The target is a DUF493 domain-containing protein from Cytophagales, possibly one domain of it: MSDNFEAFKKKLDDQHDWPTDYLFKFIVPKSRETEVCDFLPKQKIKIKESKKGNYVSVSAMIEMNSSEEVMGIYEKAHKIEGLIAL
The starting binder is a nanobody, numbered sequentially from its first residue: QVQLQESGGGLVQAGGSLRLSCAASGNGLDEGSFGWYRQAPGKERELVAGISAPGFTKYADSVKGRFTISRDNAKNTVYLQMNSLKPEDTAVYYCAVGKYLISFLLDRTSYWGQGTQVTVSS

Predicted complex (target, then binder):
Amino acid sequence: MSDNFEAFKKKLDDQHDWPTDYLFKFIVPKSRETEVCDFLPKQKIKIKESKKGNYVSVSAMIEMNSSEEVMGIYEKAHKIEGLIAL
Amino acid sequence: QVQLQESGGGLVQAGGSLRLSCAASGNGLDEGSFGWYRQAPGKERELVAGISAPGFTKYADSVKGRFTISRDNAKNTVYLQMNSLKPEDTAVYYCAVGKYLISFLLDRTSYWGQGTQVTVSS
């Protein structure tokens, strides 16, 4: 929304030629991985148990059409309590 | 190596304001999540406010509407503007960073400052 959003979008635009496949990587508490399906297609999601089983690694390779689309995914993701985005 | 140095703490009357600053140095900070945490005597350290690499923010319920976190990536500095201070805000305030795009978890924070005392008198 502010300078931080625009700076991050510019970095994404500098690093990618849209449309392109973008790799999302999240770590979420064990009971929250299904919330990721609210904004990413379930069939594209790969789930791995991390370390001690209290957290789950969730990744997805998704075709994105713009940096704005990527930012939108992060906006939804950050609302998941305990989520880490890599 | 990341180093963090807080400043701006002090003694202030209830209802007053303070602005904390956290100067950061190191590599990859533009891709990190910063947070302000606080610890009062006898209590556990808690997140006060966080700001992710993309710029998304999170606030403890007890400070919403009164505190504002911001970051200036050009200066590698994170700020906490604290308004309408209450005696319950008395604590040591710590700046911290984790090298994740989004993370506001205490146990996933890699680097900590030494802390700055904030004391709010009634």
Every structure and binding effect described here is computed; none has been measured.

The first candidate carries D30V, I51T and Y100K. In the binder's first loop, Asp30 forms a salt bridge with target Lys11. Ile51, by the second loop, only grazes target Asn4, while Tyr100 in the third loop lies against target Ile84 and Leu86. Following D30V, I51T and Y100K, this binder is predicted to bind the target much less tightly, so the starting design remains the running best. The model finds no trustworthy placement for the new side chains. A likely factor is that valine cannot replace aspartate's charge opposite Lys11, though the three replacements are not separated.

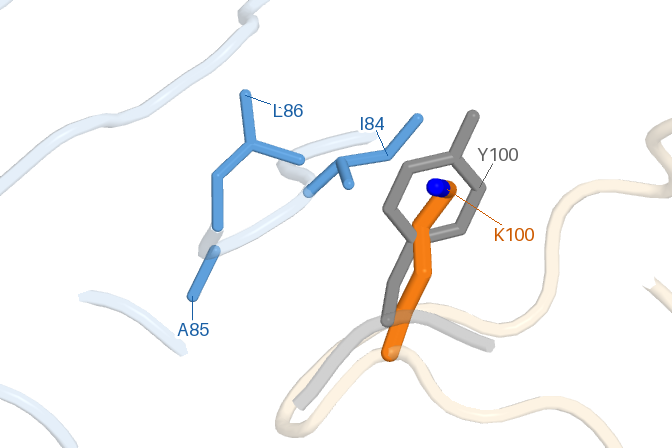
Close-up of Y100K, with the old side chain gray, the new one orange, and target residues Ile84, Ala85 and Leu86 blue. Only one of the repeated predictions is pictured each time, with dashes for its possible hydrogen bonds; the text follows the consensus of the predictions, so the two can differ.

The next candidate combines G55D, L101V and S103F. Gly55, in the second loop, just reaches target Asn4 and Phe5. Leu101, in the third loop, nestles among target Phe8, Ala85 and Leu86 and pairs with Ala85 backbone to backbone. Ser103 rests on target Ile84. Introduced into the binder, G55D, L101V and S103F together give a predicted affinity that is badly compromised, and none is kept. No dependable pose comes with this result. Valine is smaller than leucine and probably fills the greasy site around Phe8 less well, but the other two replacements may matter as much.

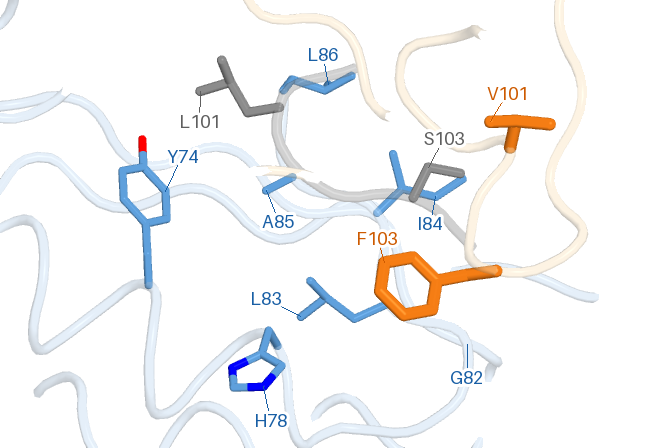
Close-up of S103F and L101V, laid onto the running best's pose, with target residues Tyr74, His78, Gly82, Leu83, Ile84, Ala85 and Leu86.

Another candidate brings I51Y, L101W and I102M. Ile51 and Leu101 have the contacts already described. Ile102, beside Leu101, sits against target Tyr74, His78 and Ala85 and also pairs with Ala85 through the backbone. As far as binding the target goes, I51Y, L101W and I102M are together predicted to be strongly detrimental, and the running best stands. Again the modelled placement is too uncertain to compare contacts. Tryptophan is much larger than leucine and may not fit where Leu101 sits; the data cannot isolate its share.

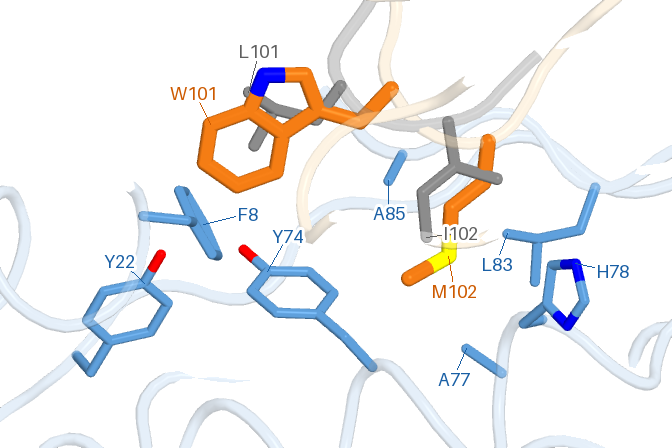
Close-up of I102M and L101W, with target residues Phe8, Tyr22, Tyr74, Ala77, His78, Leu83 and Ala85.

K58R, G98S and L106A come together next. Lys58, at the end of the second loop, makes a salt bridge with target Glu81. Gly98 and Leu106, both in the third loop, have no steady contact with the target. The K58R, G98S, L106A variant is predicted to bind more strongly, and all three replacements are carried forward. Arg58 now hydrogen-bonds to the backbone of target His78 instead of pairing with Glu81, and the unchanged Leu101 also reaches Tyr74. Ser98 and Ala106 still touch nothing steadily. The contacts do not show which replacement brings the predicted gain.

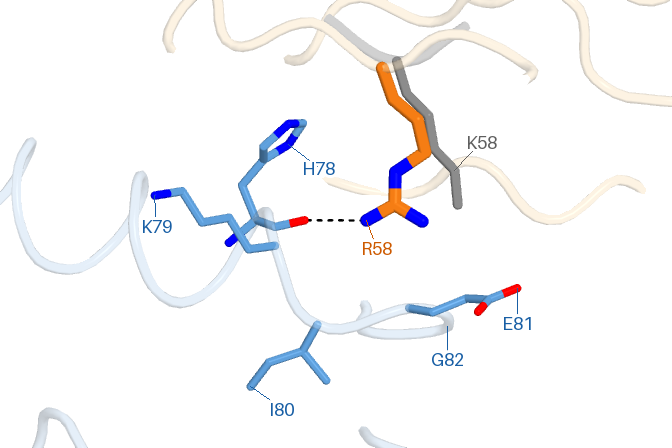
Close-up of K58R, with target residues His78, Lys79, Ile80, Glu81 and Gly82.

On this new running best, a candidate tries F56V with I102M. Phe56, in the second loop, spreads over target Phe5, Met71, Tyr74, Glu75 and His78. Ile102 touches Tyr74, His78, Leu83 and Ala85 and keeps its backbone pairing with Ala85. The F56V, I102M variant of the binder is predicted to lose a great deal of affinity, so neither replacement is kept. Val56 retains only Glu75 and His78, whereas Met102 loses just Leu83 and keeps the backbone pairing. The smaller, non-aromatic valine probably leaves part of the target's surface uncovered, though Met102 may add to the loss.

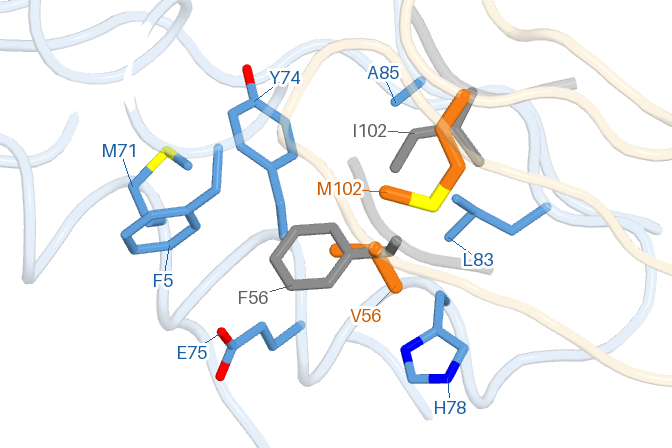
Close-up of I102M and F56V, with target residues Phe5, Met71, Tyr74, Glu75, His78, Leu83 and Ala85.

G55M, F56M and R58Q follow, three replacements in the second loop. Gly55 brushes target Asn4, Phe56 covers the patch just described, and Arg58 bonds to the backbone of His78. Once G55M, F56M and R58Q are made, the binder is expected to grip the target far more loosely than the running best does, and it is set aside. Met55 gains contact with Asn4 and Phe5, but Met56 gives up Phe5 and Met71, and Gln58 scarcely meets His78. The binder's framework residue Arg71 also leaves Asn4. Methionine is not aromatic and seems a poor stand-in for Phe56, although the effects remain entangled.

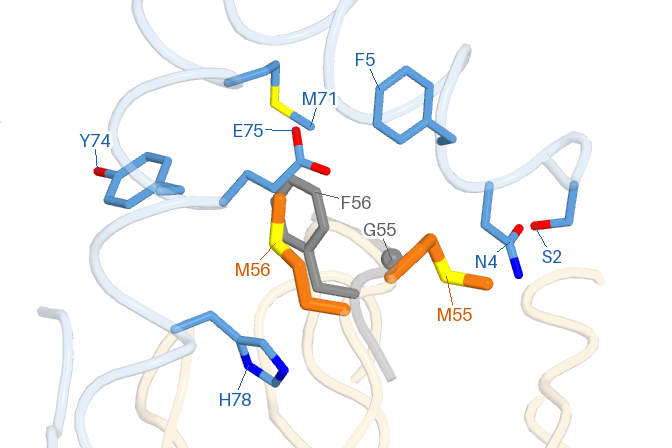
Close-up of F56M and G55M, with target residues Ser2, Asn4, Phe5, Met71, Tyr74, Glu75 and His78.

Now D30I, G55S and R58P are made together. Asp30 holds target Lys11 by its salt bridge, Gly55 skims Asn4, and Arg58 bonds to the His78 backbone. Following D30I, G55S and R58P, this binder is predicted to bind the target less tightly, and the running best is unchanged. Ser55 gains contact with Asn4 and Phe5 and a hydrogen bond to Phe5's backbone, and binder Asn73 bonds to Asn4. Yet Ile30 and Pro58 lose their partners, as does the backbone of binder Thr57, which had bonded to His78. Uncharged isoleucine cannot hold Lys11 by charge, a probable part of the cost.

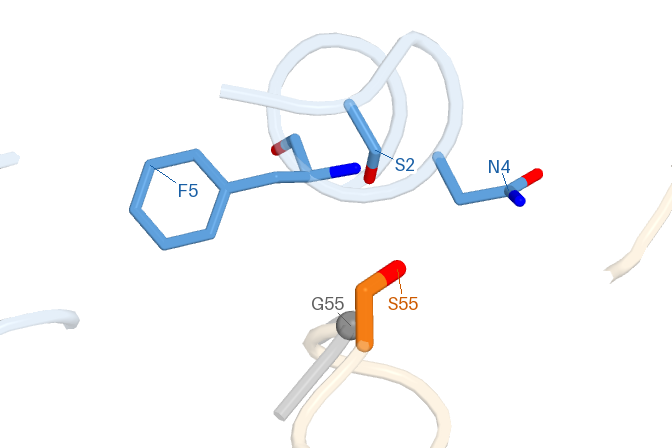
Close-up of G55S, with target residues Ser2, Asn4 and Phe5.

The A53I, F56N candidate also works on the second loop. Ala53 sits against target Phe8, and Phe56 occupies the patch formed by Phe5, Met71, Tyr74, Glu75 and His78. Introduced into the binder, A53I and F56N give a predicted affinity that is severely compromised, and both are dropped. The new arrangement cannot be modelled with confidence. Polar asparagine probably suits this largely greasy, aromatic patch less well than phenylalanine, but the bulkier Ile53 could also contribute.

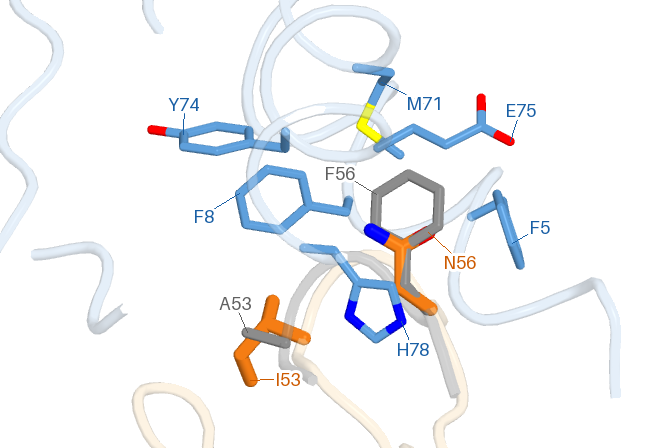
Close-up of F56N and A53I, laid onto the running best's pose, with target residues Phe5, Phe8, Met71, Tyr74, Glu75 and His78.

G55E is tested alone. Gly55 has no side chain and meets target Asn4 only lightly. As far as binding the target goes, G55E is predicted to be highly detrimental, so glycine stays. This happens even though Glu55 hydrogen-bonds to Ser2 and Asn4 and rests on Asn4. Meanwhile, Thr57 loses its backbone bond to His78, and Arg71 loses its contact with Asn4. The larger side chain may disturb its neighbours by more than its own new bonds repay.

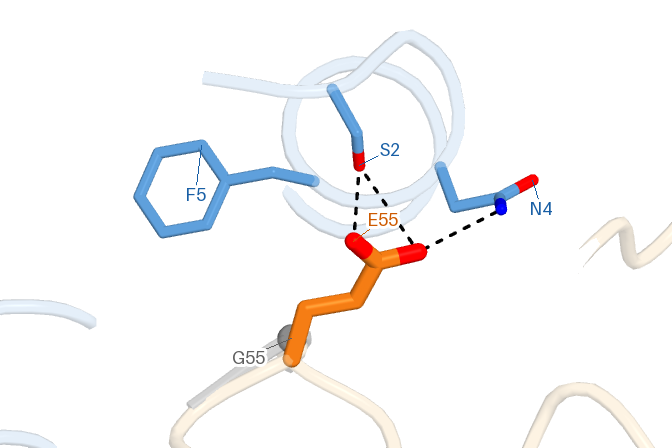
Close-up of G55E, with target residues Ser2, Asn4 and Phe5.

A further candidate pairs G55Q with I102E. Gly55 is the same lightly touching glycine, and Ile102 lies against target Tyr74, His78, Leu83 and Ala85, with backbone pairing to Ala85. The G55Q, I102E variant is predicted to bind much less strongly, and the running best is retained. Its modelled pose is too unsure to read contacts from. Glutamate puts a charge where a greasy side chain had been, which is a plausible cost, but Gln55 cannot be cleared of blame.

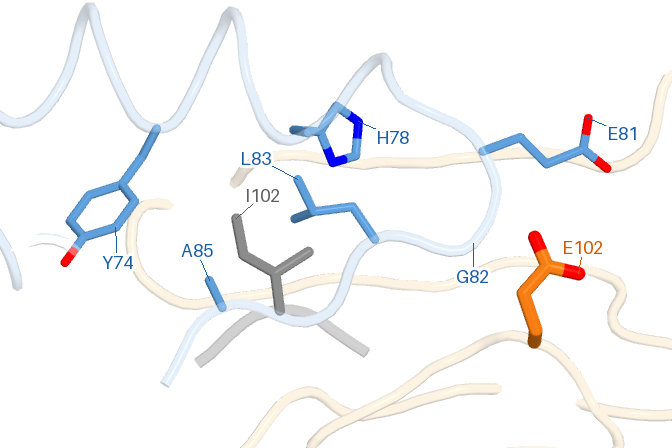
Close-up of I102E, laid onto the running best's pose, with target residues Tyr74, His78, Glu81, Gly82, Leu83 and Ala85.

E31M changes the first loop by itself. Glu31 makes a salt bridge with target Lys11, as its neighbour Asp30 does. The E31M variant of the binder is predicted to keep its affinity, about level with the running best, which is not replaced. Met31 lies against Phe8 and Lys11, and Asp30 now also packs against Lys11. Greasy contact with Phe8 may make up for the lost charge pair.

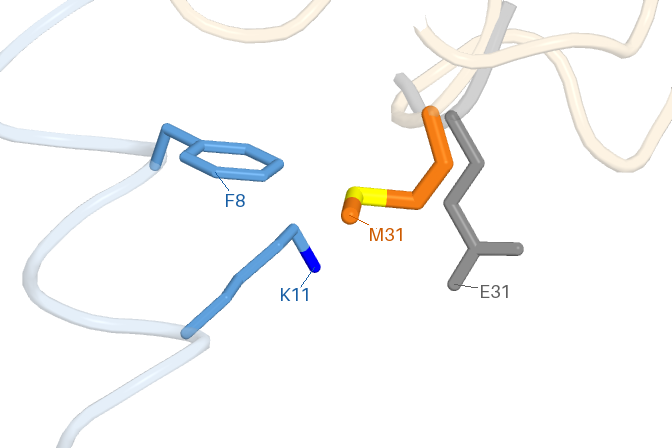
Close-up of E31M, with target residues Phe8 and Lys11.

P54E and F56L are then combined. Pro54 sits against target Phe8, Met71 and Tyr74, next to the patch that Phe56 covers. Once P54E and F56L are made, the binder is expected to grip the target far more loosely than the running best does, and both are rejected. No reliable pose emerges. A charged glutamate is probably unwelcome among Phe8, Met71 and Tyr74, while leucine lacks the aromatic ring of Phe56; either could matter.

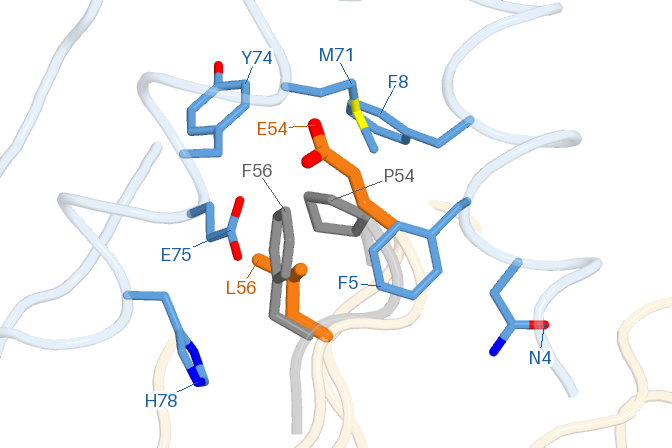
Close-up of F56L and P54E, laid onto the running best's pose, with target residues Asn4, Phe5, Phe8, Met71, Tyr74, Glu75 and His78.

R58K returns position 58 to lysine while leaving Ser98 and Ala106 in place. Arg58 hydrogen-bonds to the backbone of target His78. Following R58K, this binder is predicted to bind the target about as tightly as the running best, which keeps its arginine. Lys58 lies only loosely near Glu81. Both side chains are long and positively charged, which may be why they are interchangeable here. It also suggests that the earlier predicted gain with K58R, G98S and L106A owes little to arginine alone.

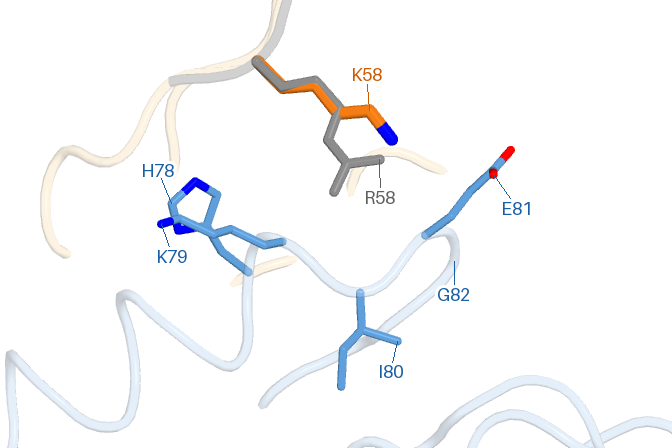
Close-up of R58K, with target residues His78, Lys79, Ile80, Glu81 and Gly82.

G28N and G32K alter two first-loop glycines, neither in steady contact with the target. Introduced into the binder, G28N and G32K give a predicted affinity that is improved, and both are carried forward. Asn28 and Lys32 still make no steady contact, while Thr57's backbone bond to His78 and Leu101's contact with Tyr74 disappear. The contacts therefore do not explain the gain or divide it between the two.

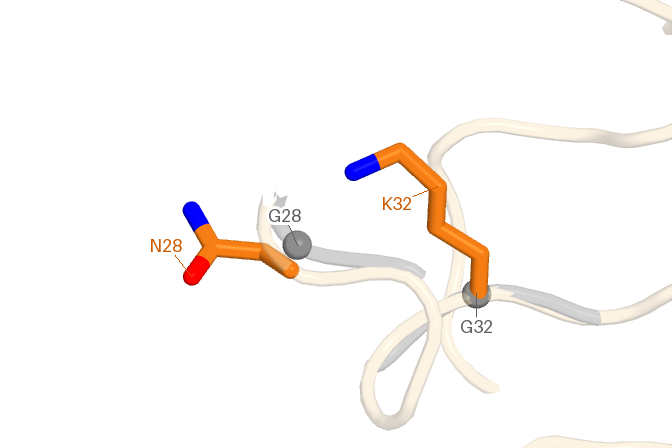
Close-up of G28N and G32K, where no target residue is close enough to be drawn.

Against this updated running best comes F56R with R108W. Phe56 covers target Phe5, Tyr74, Glu75 and His78, and Arg108, in the third loop, rests on Ile84. As far as binding the target goes, F56R and R108W are together predicted to be strongly detrimental, and neither is kept. The modelled pose is not trustworthy. Arginine's charge is probably a poor substitute for an aromatic ring on this patch, though Trp108 may share the blame.

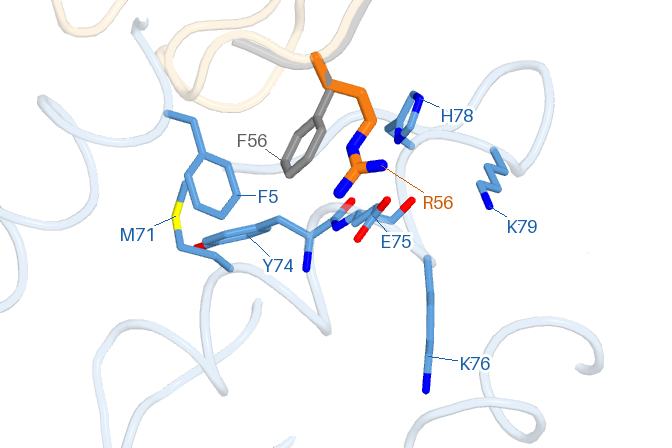
Close-up of F56R, laid onto the running best's pose, with target residues Phe5, Met71, Tyr74, Glu75, Lys76, His78 and Lys79.

T109V stands alone. Thr109 lies late in the third loop, without steady contact with the target. The T109V variant is predicted to bind more strongly, and it becomes the running best. Val109 makes no steady contact either, so the predicted gain has no visible cause at the interface.

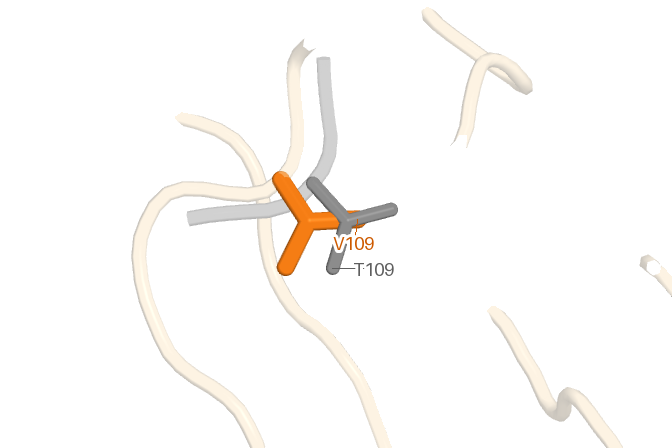
Close-up of T109V, where no target residue is close enough to be drawn.

The overall best design therefore carries G28N, G32K, K58R, G98S, L106A and T109V, and its predicted binding is far stronger than that of the starting binder: QVQLQESGGGLVQAGGSLRLSCAASGNNLDEKSFGWYRQAPGKERELVAGISAPGFTRYADSVKGRFTISRDNAKNTVYLQMNSLKPEDTAVYYCAVSKYLISFLADRVSYWGQGTQVTVSS

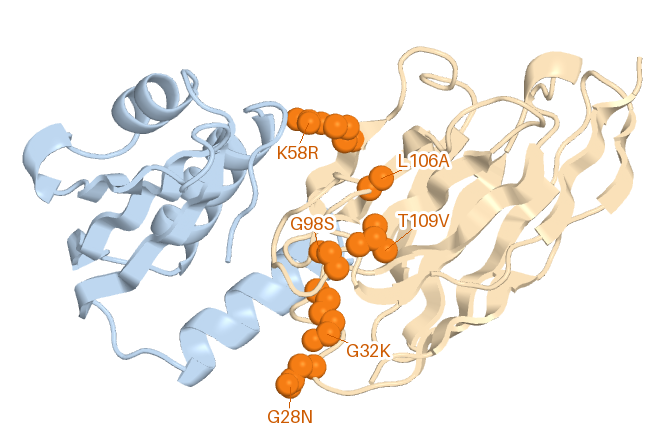
The whole final complex, with the target pale blue, the binder pale orange, and the side chains that differ from the start shown as orange spheres.

For this target, the predictions favor a greasy, well-filled centre. Position 56 wants phenylalanine over target Phe5, Tyr74, Glu75 and His78: valine, methionine, asparagine, leucine and arginine all appear in candidates predicted to be much weaker, though never alone. Leu101 and Ile102 supply greasy contacts and backbone pairing with Ala85, and every candidate changing either is predicted to be much weaker, again alongside other replacements. Pro54 and Ala53 are best left compact beside Phe8, with the same caution.

Near Lys11, an acid at position 30 looks worth keeping, while position 31 accepts glutamate or methionine. Position 55 favors glycine: glutamate alone is predicted to be costly there despite new hydrogen bonds, and no other side chain tried there appears in a better candidate. Position 58 takes arginine or lysine about equally well. Tyr100, Leu105 and Arg108 complete the contacts around Ile84. Finally, positions that do not touch the target deserve attention too, since T109V alone brings a predicted gain that the contacts cannot explain.